# Shaping a nanobody against a Flammeovirgaceae response regulator

The target, a response regulator from Flammeovirgaceae (possibly a single domain of it): MDNNNYLIVEDQDIETMVTSRLIKKWFPDLVSTEKRNGKEALEYLSNSKNKFPGMIMVDLIMPIMDGFEFLERYDKTFHSKHPNTIVIVFTTSINPRDKTKALSFKCVSGFLEKPIGKDELMKVLK

The starting nanobody: QVQLQESGGGLVQAGDSLRLSCAASGRTYSVVYEGWFRQAPGKEREFVAASNLYEAYGDSVKGRFTISRNNAKNTVYLQMNSLKPEDTAVYYCVALFYVFKPDTNRRLKDDYWGQGTQVTVSS

A model of the two together, with the target as the first chain:
Amino acid sequence: MDNNNYLIVEDQDIETMVTSRLIKKWFPDLVSTEKRNGKEALEYLSNSKNKFPGMIMVDLIMPIMDGFEFLERYDKTFHSKHPNTIVIVFTTSINPRDKTKALSFKCVSGFLEKPIGKDELMKVLK
Amino acid sequence: QVQLQESGGGLVQAGDSLRLSCAASGRTYSVVYEGWFRQAPGKEREFVAASNLYEAYGDSVKGRFTISRNNAKNTVYLQMNSLKPEDTAVYYCVALFYVFKPDTNRRLKDDYWGQGTQVTVSS
Repeated sequence: MDNNNYLIVEDQDIETMVTSRLIKKWFPDLVSTEKRNGKEALEYLSNSKNKFPGMIMVDLIMPIMDGFEFLERYDKTFHSKHPNTIVIVFTTSINPRDKTKALSFKCVSGFLEKPIGKDELMKVLK
Repeated sequence: QVQLQESGGGLVQAGDSLRLSCAASGRTYSVVYEGWFRQAPGKEREFVAASNLYEAYGDSVKGRFTISRNNAKNTVYLQMNSLKPEDTAVYYCVALFYVFKPDTNRRLKDDYWGQGTQVTVSS
């Protein structure tokens, strides 16, 4: 990771808050920003006043703009400019086509099932 | 459907303790997260506590509040110790479930919120 800031893209507030608190417990130096869908996340990333995150955790299943559309736009617009940003899909989907599709994006470094675990996250961060 | 009903709120003095309860009815699925948020007048809703495999607490309540559960009663508790006037808020119980959809082979997120219980802490 290039810095200690990371972005969580998740539509459910309780899941976002639990995830961010667990990550803070596991990795005390990390600081989260939270966005509720892919559209808000892209707006945040497009704003040059925001520090670009060292890690992005994105759900596939969200309203407005889902994780696949987010990843497609991210791949086109941001990945080449930020090659060291770790992009992790974390999702409730157990559909193997979803995993294959998510991992087909150049930007994606990992695919994790919810609820998130420390060991699984550590493997992707390495 | 799931319904959540909070109880145990009220008026107390600074330094007192309260225990909030959240009873779930209609629940037929394993809960993924159970927790509490609060909202004071004129403020944004604030995370208080939640549990699944691990417990998580908001910074302002860590060390003073404890989340717990009685599975036989389908009830989640928030034990609030060393209460301060700043803890004055409406406290909401929340539950998040994953609901499996065989047609898409996906688990969808389904959340339920109680109507809230008022806690008022006087100095």

The site combines a helical face of the target, including I14, E15, V18, R21 and L22, with neighbouring loops carrying Q12, I61, T92 to N95, K114 and P115. All structures and outcomes here are computed, and none has been tested by experiment.

Each design applies a few swaps to the incumbent, the best binder so far. Swapped residues always belong to the binder, and the residues they touch belong to the target. Numbering runs sequentially along each chain, with no antibody scheme.

## Aromatic contacts and the acidic patch

Y54 in CDR2 rests on L22 and W26, while Y98 in CDR3 hydrogen-bonds to E15 and lies against T92 and K114. What happens with Y54V and Y98W?

Prediction: The modelled interface deteriorates sharply. No reliable binding arrangement emerges, so the contacts cannot show which swap is responsible.

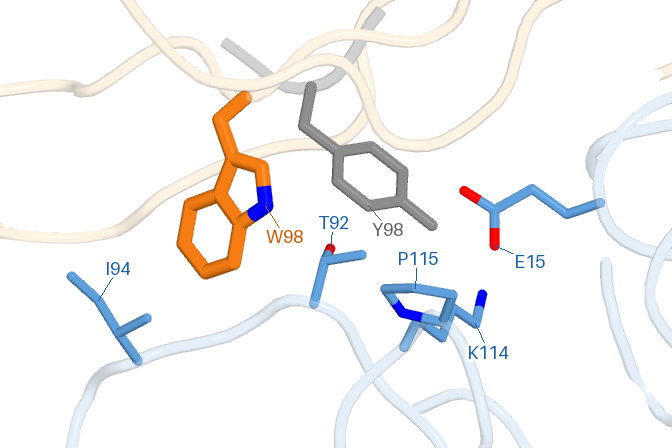
Y98W near target E15, T92 and K114, with the old side chain gray, the new one orange and target residues blue. Only one of the repeated predictions is pictured each time, with dashes for its possible hydrogen bonds; only those that persist from model to model count as bonds in the text.

Y33 in CDR1 covers I14, E15 and V18, and L108 in CDR3 leans on I61. How do Y33F and L108M fare?

Prediction: Again there is a large deterioration, and the binder cannot be placed with confidence. Even these chemically conservative swaps are costly together.

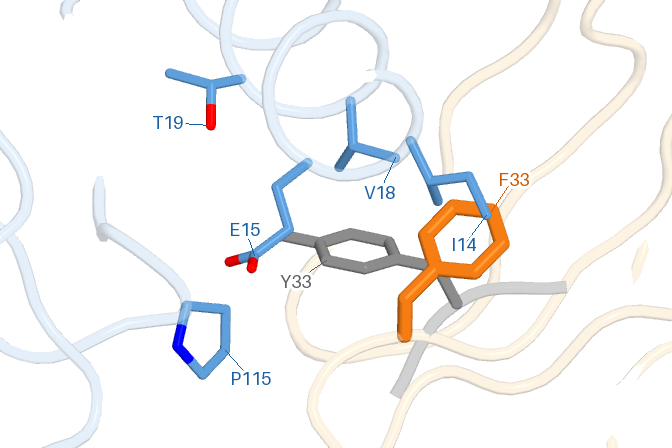
Y33F beside target I14, E15 and V18.

In CDR3, K109 forms salt bridges with the target's acidic patch (E10, D11, D59), hydrogen-bonds to the I61 backbone and sits near the like-charged K114. Both it and D111 touch Q12. What follows from K109S and D111S?

Prediction: The modelled interface improves, and this design becomes the incumbent. S109 keeps only the Q12 contact, while S111 hydrogen-bonds to Q12. Relief of repulsion from K114, or of the cost of burying charges, may outweigh the lost salt bridges.

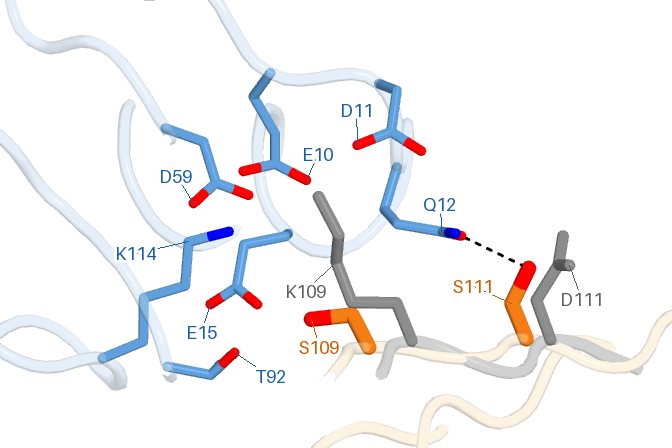
K109S and D111S with target E10, D11, Q12, D59 and K114.

Y33 now also hydrogen-bonds to E15, and R107 in CDR3 lies against T92, bonding to it through its backbone. What do Y33F and R107N do?

Prediction: They make the modelled interface much worse. N107 preserves the T92 contacts, but F33 loses E15. Both designs containing Y33F fare badly, which suggests that the hydroxyl matters, though neither isolates it.

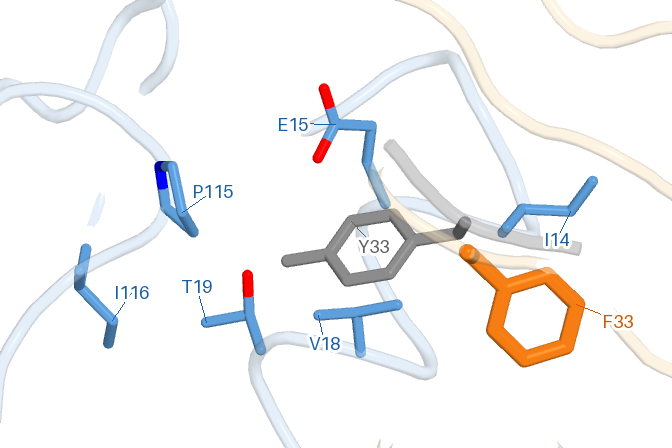
Y33F among target I14, E15, V18 and T19.

## The helical face and its borders

A56 in CDR2 touches R21, while K101 in CDR3 has no lasting target contact. Where do A56V and K101D lead?

Prediction: To an improved modelled interface and a new incumbent. V56 reaches V18 and L22 as well as R21, plausibly filling hydrophobic space that alanine leaves empty. D101 makes no steady contact, but binder R107 gains a salt bridge to target E113, so the credit remains uncertain.

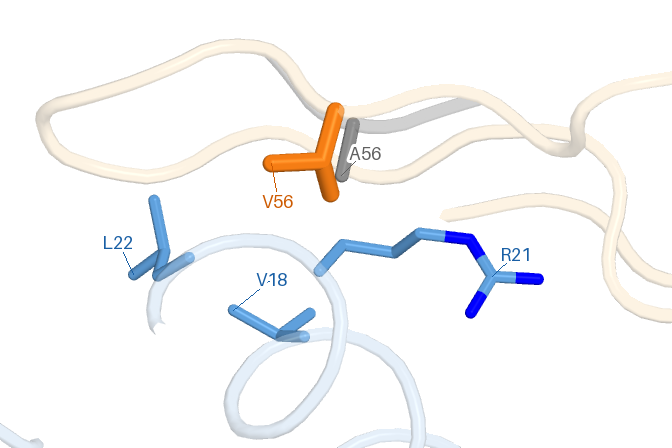
A56V against target V18, R21 and L22.

V94, at the start of CDR3, touches I14. Y98 bonds to E15 and contacts T92, K114 and P115. What is the effect of V94W and Y98D?

Prediction: The deterioration is large. W94 reaches I14 and V18, but D98 merely grazes T92, and binder Y33 loses its I14 contact and E15 bond. Tryptophan may crowd the helix, and aspartate is a poor partner for the acidic E15.

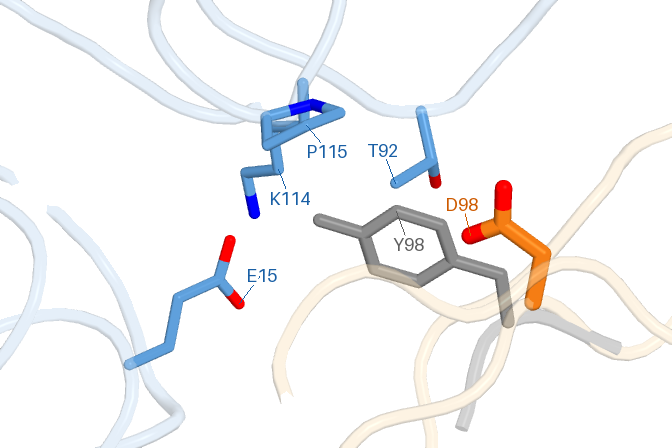
Y98D near target E15, T92, K114 and P115.

E34 in CDR1 brushes I14. In CDR2, N52 and L53 have no steady partners, and Y54 rests on L22. How does the combination E34M, N52R, L53D and Y54F perform?

Prediction: The modelled interface improves, and all four swaps join the incumbent. F54 spans V18, L22 and P115, and R52 also meets P115, while M34 and D53 add no contacts. Wider coverage of this nonpolar patch may explain the gain, which comes despite binder Y33 losing its E15 hydrogen bond.

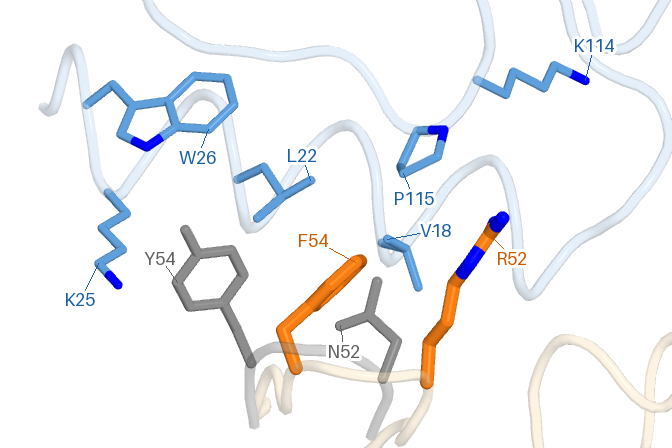
Y54F and N52R with target V18, L22 and P115.

Y33 still covers I14, E15 and V18. In CDR2, Y57 bonds to R21 through its backbone and G58 skims the same residue, while R107 hydrogen-bonds with T92. What comes of Y33D, Y57F, G58F and R107H?

Prediction: This time the modelled interface deteriorates. H107 keeps a backbone bond to T92, but F57 trades its bond for packing, F58 finds no partner, and binder F54 leaves its patch. D33 places a negative charge beside E15, a likely contributor.

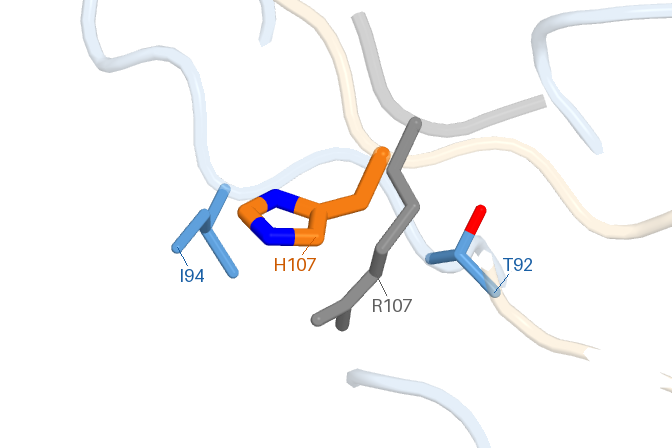
R107H beside target T92 and I94.

The binder's D59, in CDR2, forms salt bridges with R21 and K24, and S109 touches Q12. What about D59Q and S109Y?

Prediction: The modelled interface falls behind the incumbent's. Neutral Q59 gives up the salt bridges. Y109 reaches T92 and K114 and bonds to E15, but binder Y33 and Y98 lose their E15 interactions, so it may simply displace existing partners.

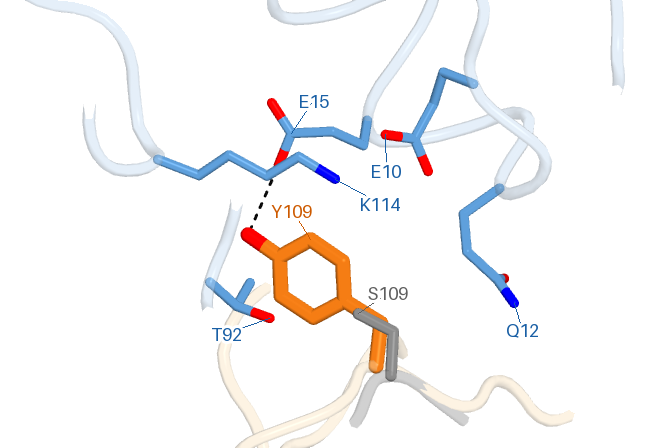
S109Y among target Q12, E15, T92 and K114.

## Around I14 and the CDR3 contacts

Y33 shares I14 and E15 with L96 of CDR3, which also touches Q12. How does the site respond to Y33W and L96F?

Prediction: With a steep deterioration. F96 keeps leucine's partners, but W33 loses E15 and binder F54 loses V18. The enlarged side chains may not fit together here.

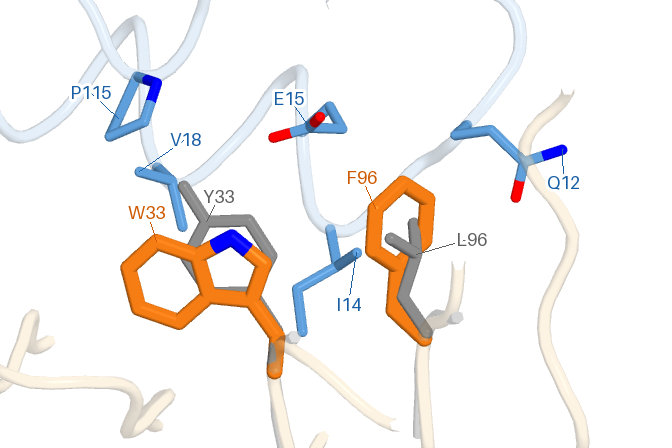
Y33W and L96F around target Q12, I14, E15 and V18.

A50 in CDR2 sits against I14, and F100 in CDR3 against I94. What do A50I and F100I bring?

Prediction: A far poorer modelled interface. I50 gains no partner, I100 loses I94, and binder Y33, F37 and V56 shed contacts along the helix. Position 50 may lack room for isoleucine, while position 100 may need a ring's reach.

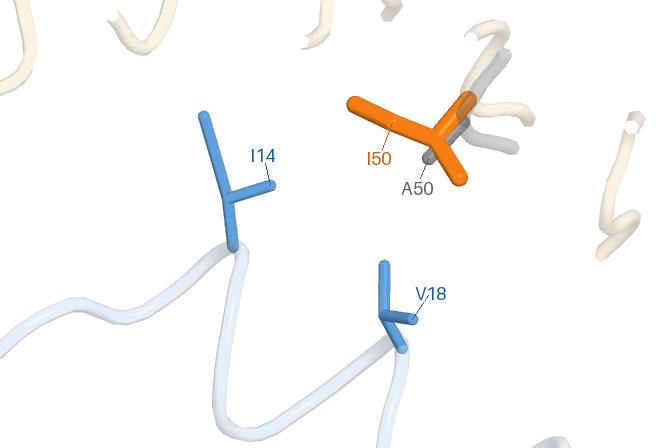
A50I next to target I14 and V18.

Binder D59 pairs with R21 and K24, while R106 in CDR3 lies on I61 and pairs with target D98. What happens under D59S and R106K?

Prediction: The modelled interface deteriorates. K106 retains arginine's contacts, whereas S59 hardly reaches R21. As with glutamine at 59, losing the negative charge is the likeliest cause.

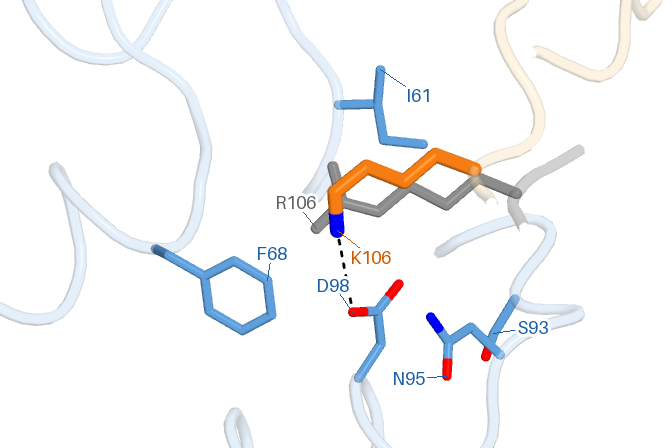
R106K with target I61, S93 and D98.

Y98 bonds to E15 and touches T92, and R106 contacts I61 and the target's D98. How do Y98T and R106N compare?

Prediction: Here too the modelled interface worsens. N106 keeps I61 and replaces the salt bridge with hydrogen bonds to S93 and D98. T98 has no stable contact, probably because it is too short to reach E15.

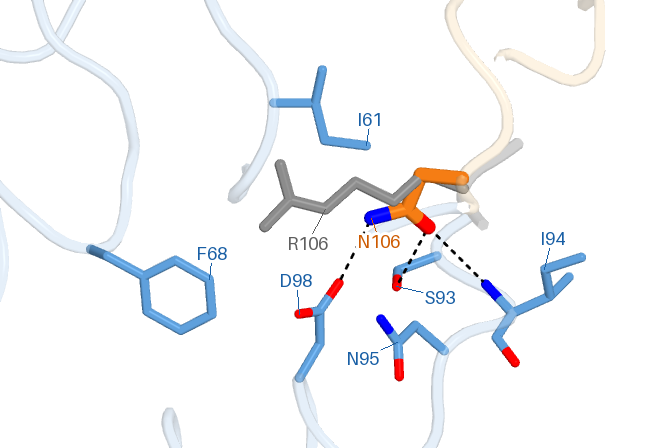
R106N near target I61, S93, N95 and D98.

Y33 lies across I14, E15 and V18, and the Y57 backbone bonds to R21. What results from Y33G and Y57W?

Prediction: A marked deterioration. G33 and W57 only graze I14 and R21 respectively, and binder F37, F47 and A50 lose helix contacts. Removing the ring at 33 may unsettle the surrounding packing.

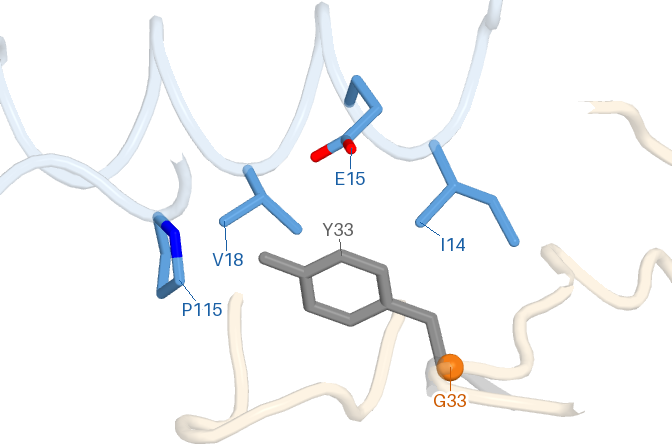
Y33G beside target I14, E15 and V18.

Y33 covers the same helix residues, G58 skims R21, R106 contacts I61 and D98, and L108 touches I61. What do Y33Q, G58E, R106G and L108I do together?

Prediction: The modelled interface deteriorates greatly. I108 keeps I61 and adds a backbone bond to T92, but Q33 loses E15, G106 loses both partners, and E58 remains marginal. Binder F54 and D59 also shed contacts, so the cost is probably shared.

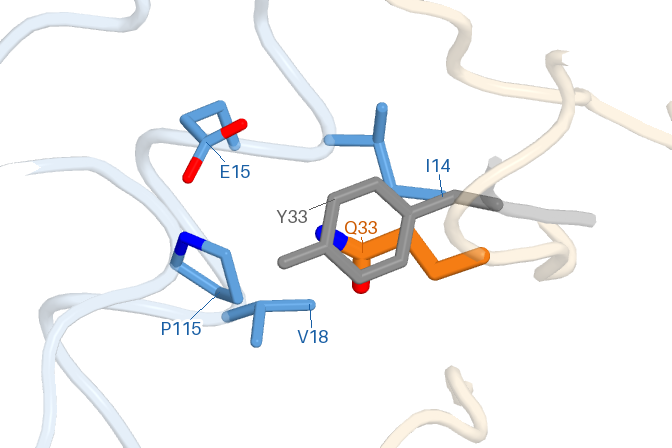
Y33Q with target I14, E15 and V18.

In CDR3, F100 rests on I94 and the T104 backbone bonds to N95. What is the outcome of F100Y and T104R?

Prediction: The modelled interface is essentially unchanged, and the incumbent stays. Both contacts survive, presumably because Y100 keeps the ring and a backbone bond depends little on the side chain.

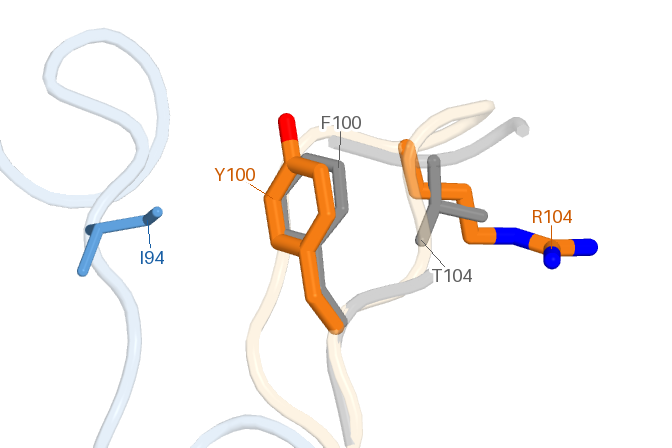
T104R and F100Y near target I94.

## CDR2 and the L22 and P115 patch

G35 in CDR1 lies at the fringe of I14, and R52 touches P115. Where do G35T and R52V take the design?

Prediction: Far below the incumbent in modelled interface quality. V52 contacts L22 instead of P115, T35 brushes I14 and V18, and binder Y33 and A50 lose I14. The binder shifts, perhaps because position 35 has little room for a side chain.

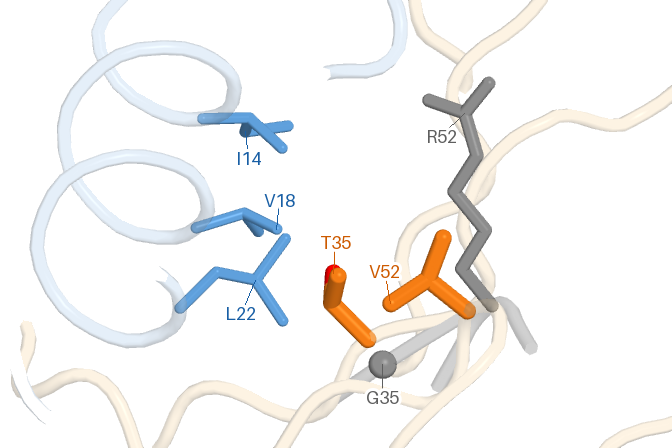
R52V and G35T with target I14, V18 and L22, the old binder overlaid on the new pose.

F54 spans V18, L22 and P115, while V94 only brushes I14. How do F54P and V94I turn out?

Prediction: The modelled interface deteriorates. I94 packs against I14, but P54 gives up V18 and P115, touching L22 and K25 instead. Proline probably cannot cover the patch as an aromatic ring does, and it may also reshape the loop.

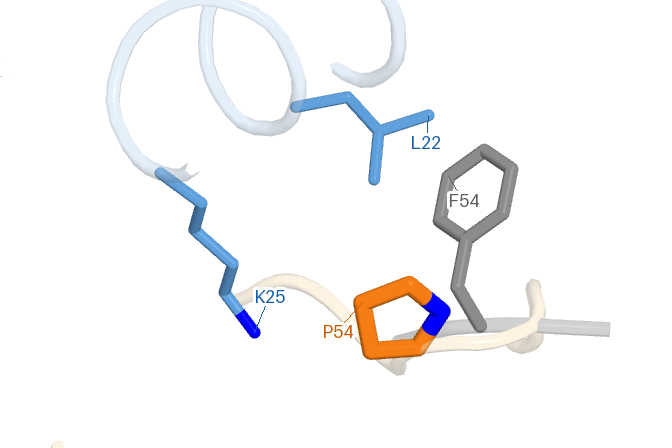
F54P near target L22 and K25, the old binder overlaid on the new pose.

## The resulting complex

The best design carries E34M, N52R, L53D, Y54F, A56V, K101D, K109S and D111S. Its interface is confidently modelled and predicted to be far better than the starting one.

Its sequence: QVQLQESGGGLVQAGDSLRLSCAASGRTYSVVYMGWFRQAPGKEREFVAASRDFEVYGDSVKGRFTISRNNAKNTVYLQMNSLKPEDTAVYYCVALFYVFDPDTNRRLSDSYWGQGTQVTVSS

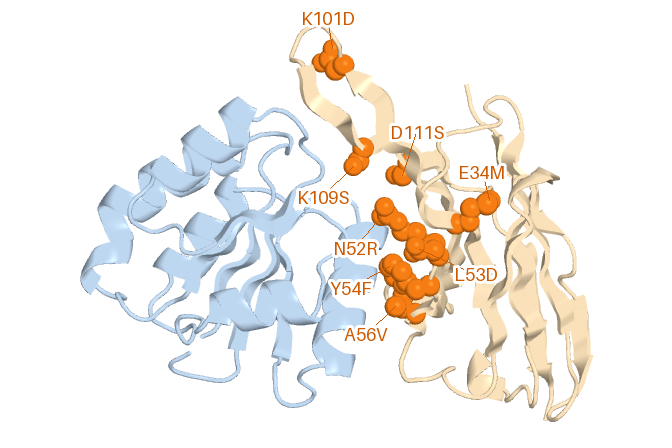
The whole final complex, with the target pale blue, the binder pale orange and side chains that differ from the start as orange spheres.

## What the target wants

The predictions favor close nonpolar packing on the target's helical face. Binder Y33, A50, L96 and framework F37 surround target I14, while framework F47 covers M17 and R21. Binder V56 and F54 extend this packing over V18 and L22, with F54 and R52 reaching P115. Every design that replaces Y33 fares worse, though always with other swaps alongside it.

At the edges, the models favor matched polar partners: a tyrosine at binder 98 for target E15, an acid at 59 for R21 and K24, a positive side chain at 106 for the target's D98, and small polar residues at 109 and 111 beside Q12. An aromatic ring at 100 suits target I94, and L108 covers I61. Binder 57, 104 and 107 contribute backbone hydrogen bonds.

The predictions argue against extra bulk around target I14, negative charges near E15, and shortened side chains at binder 54, 98 and 100. Because the swaps come in groups, these preferences are inferences. They also caution against prizing any contact for its own sake, since the best design does without the salt bridges of the original K109.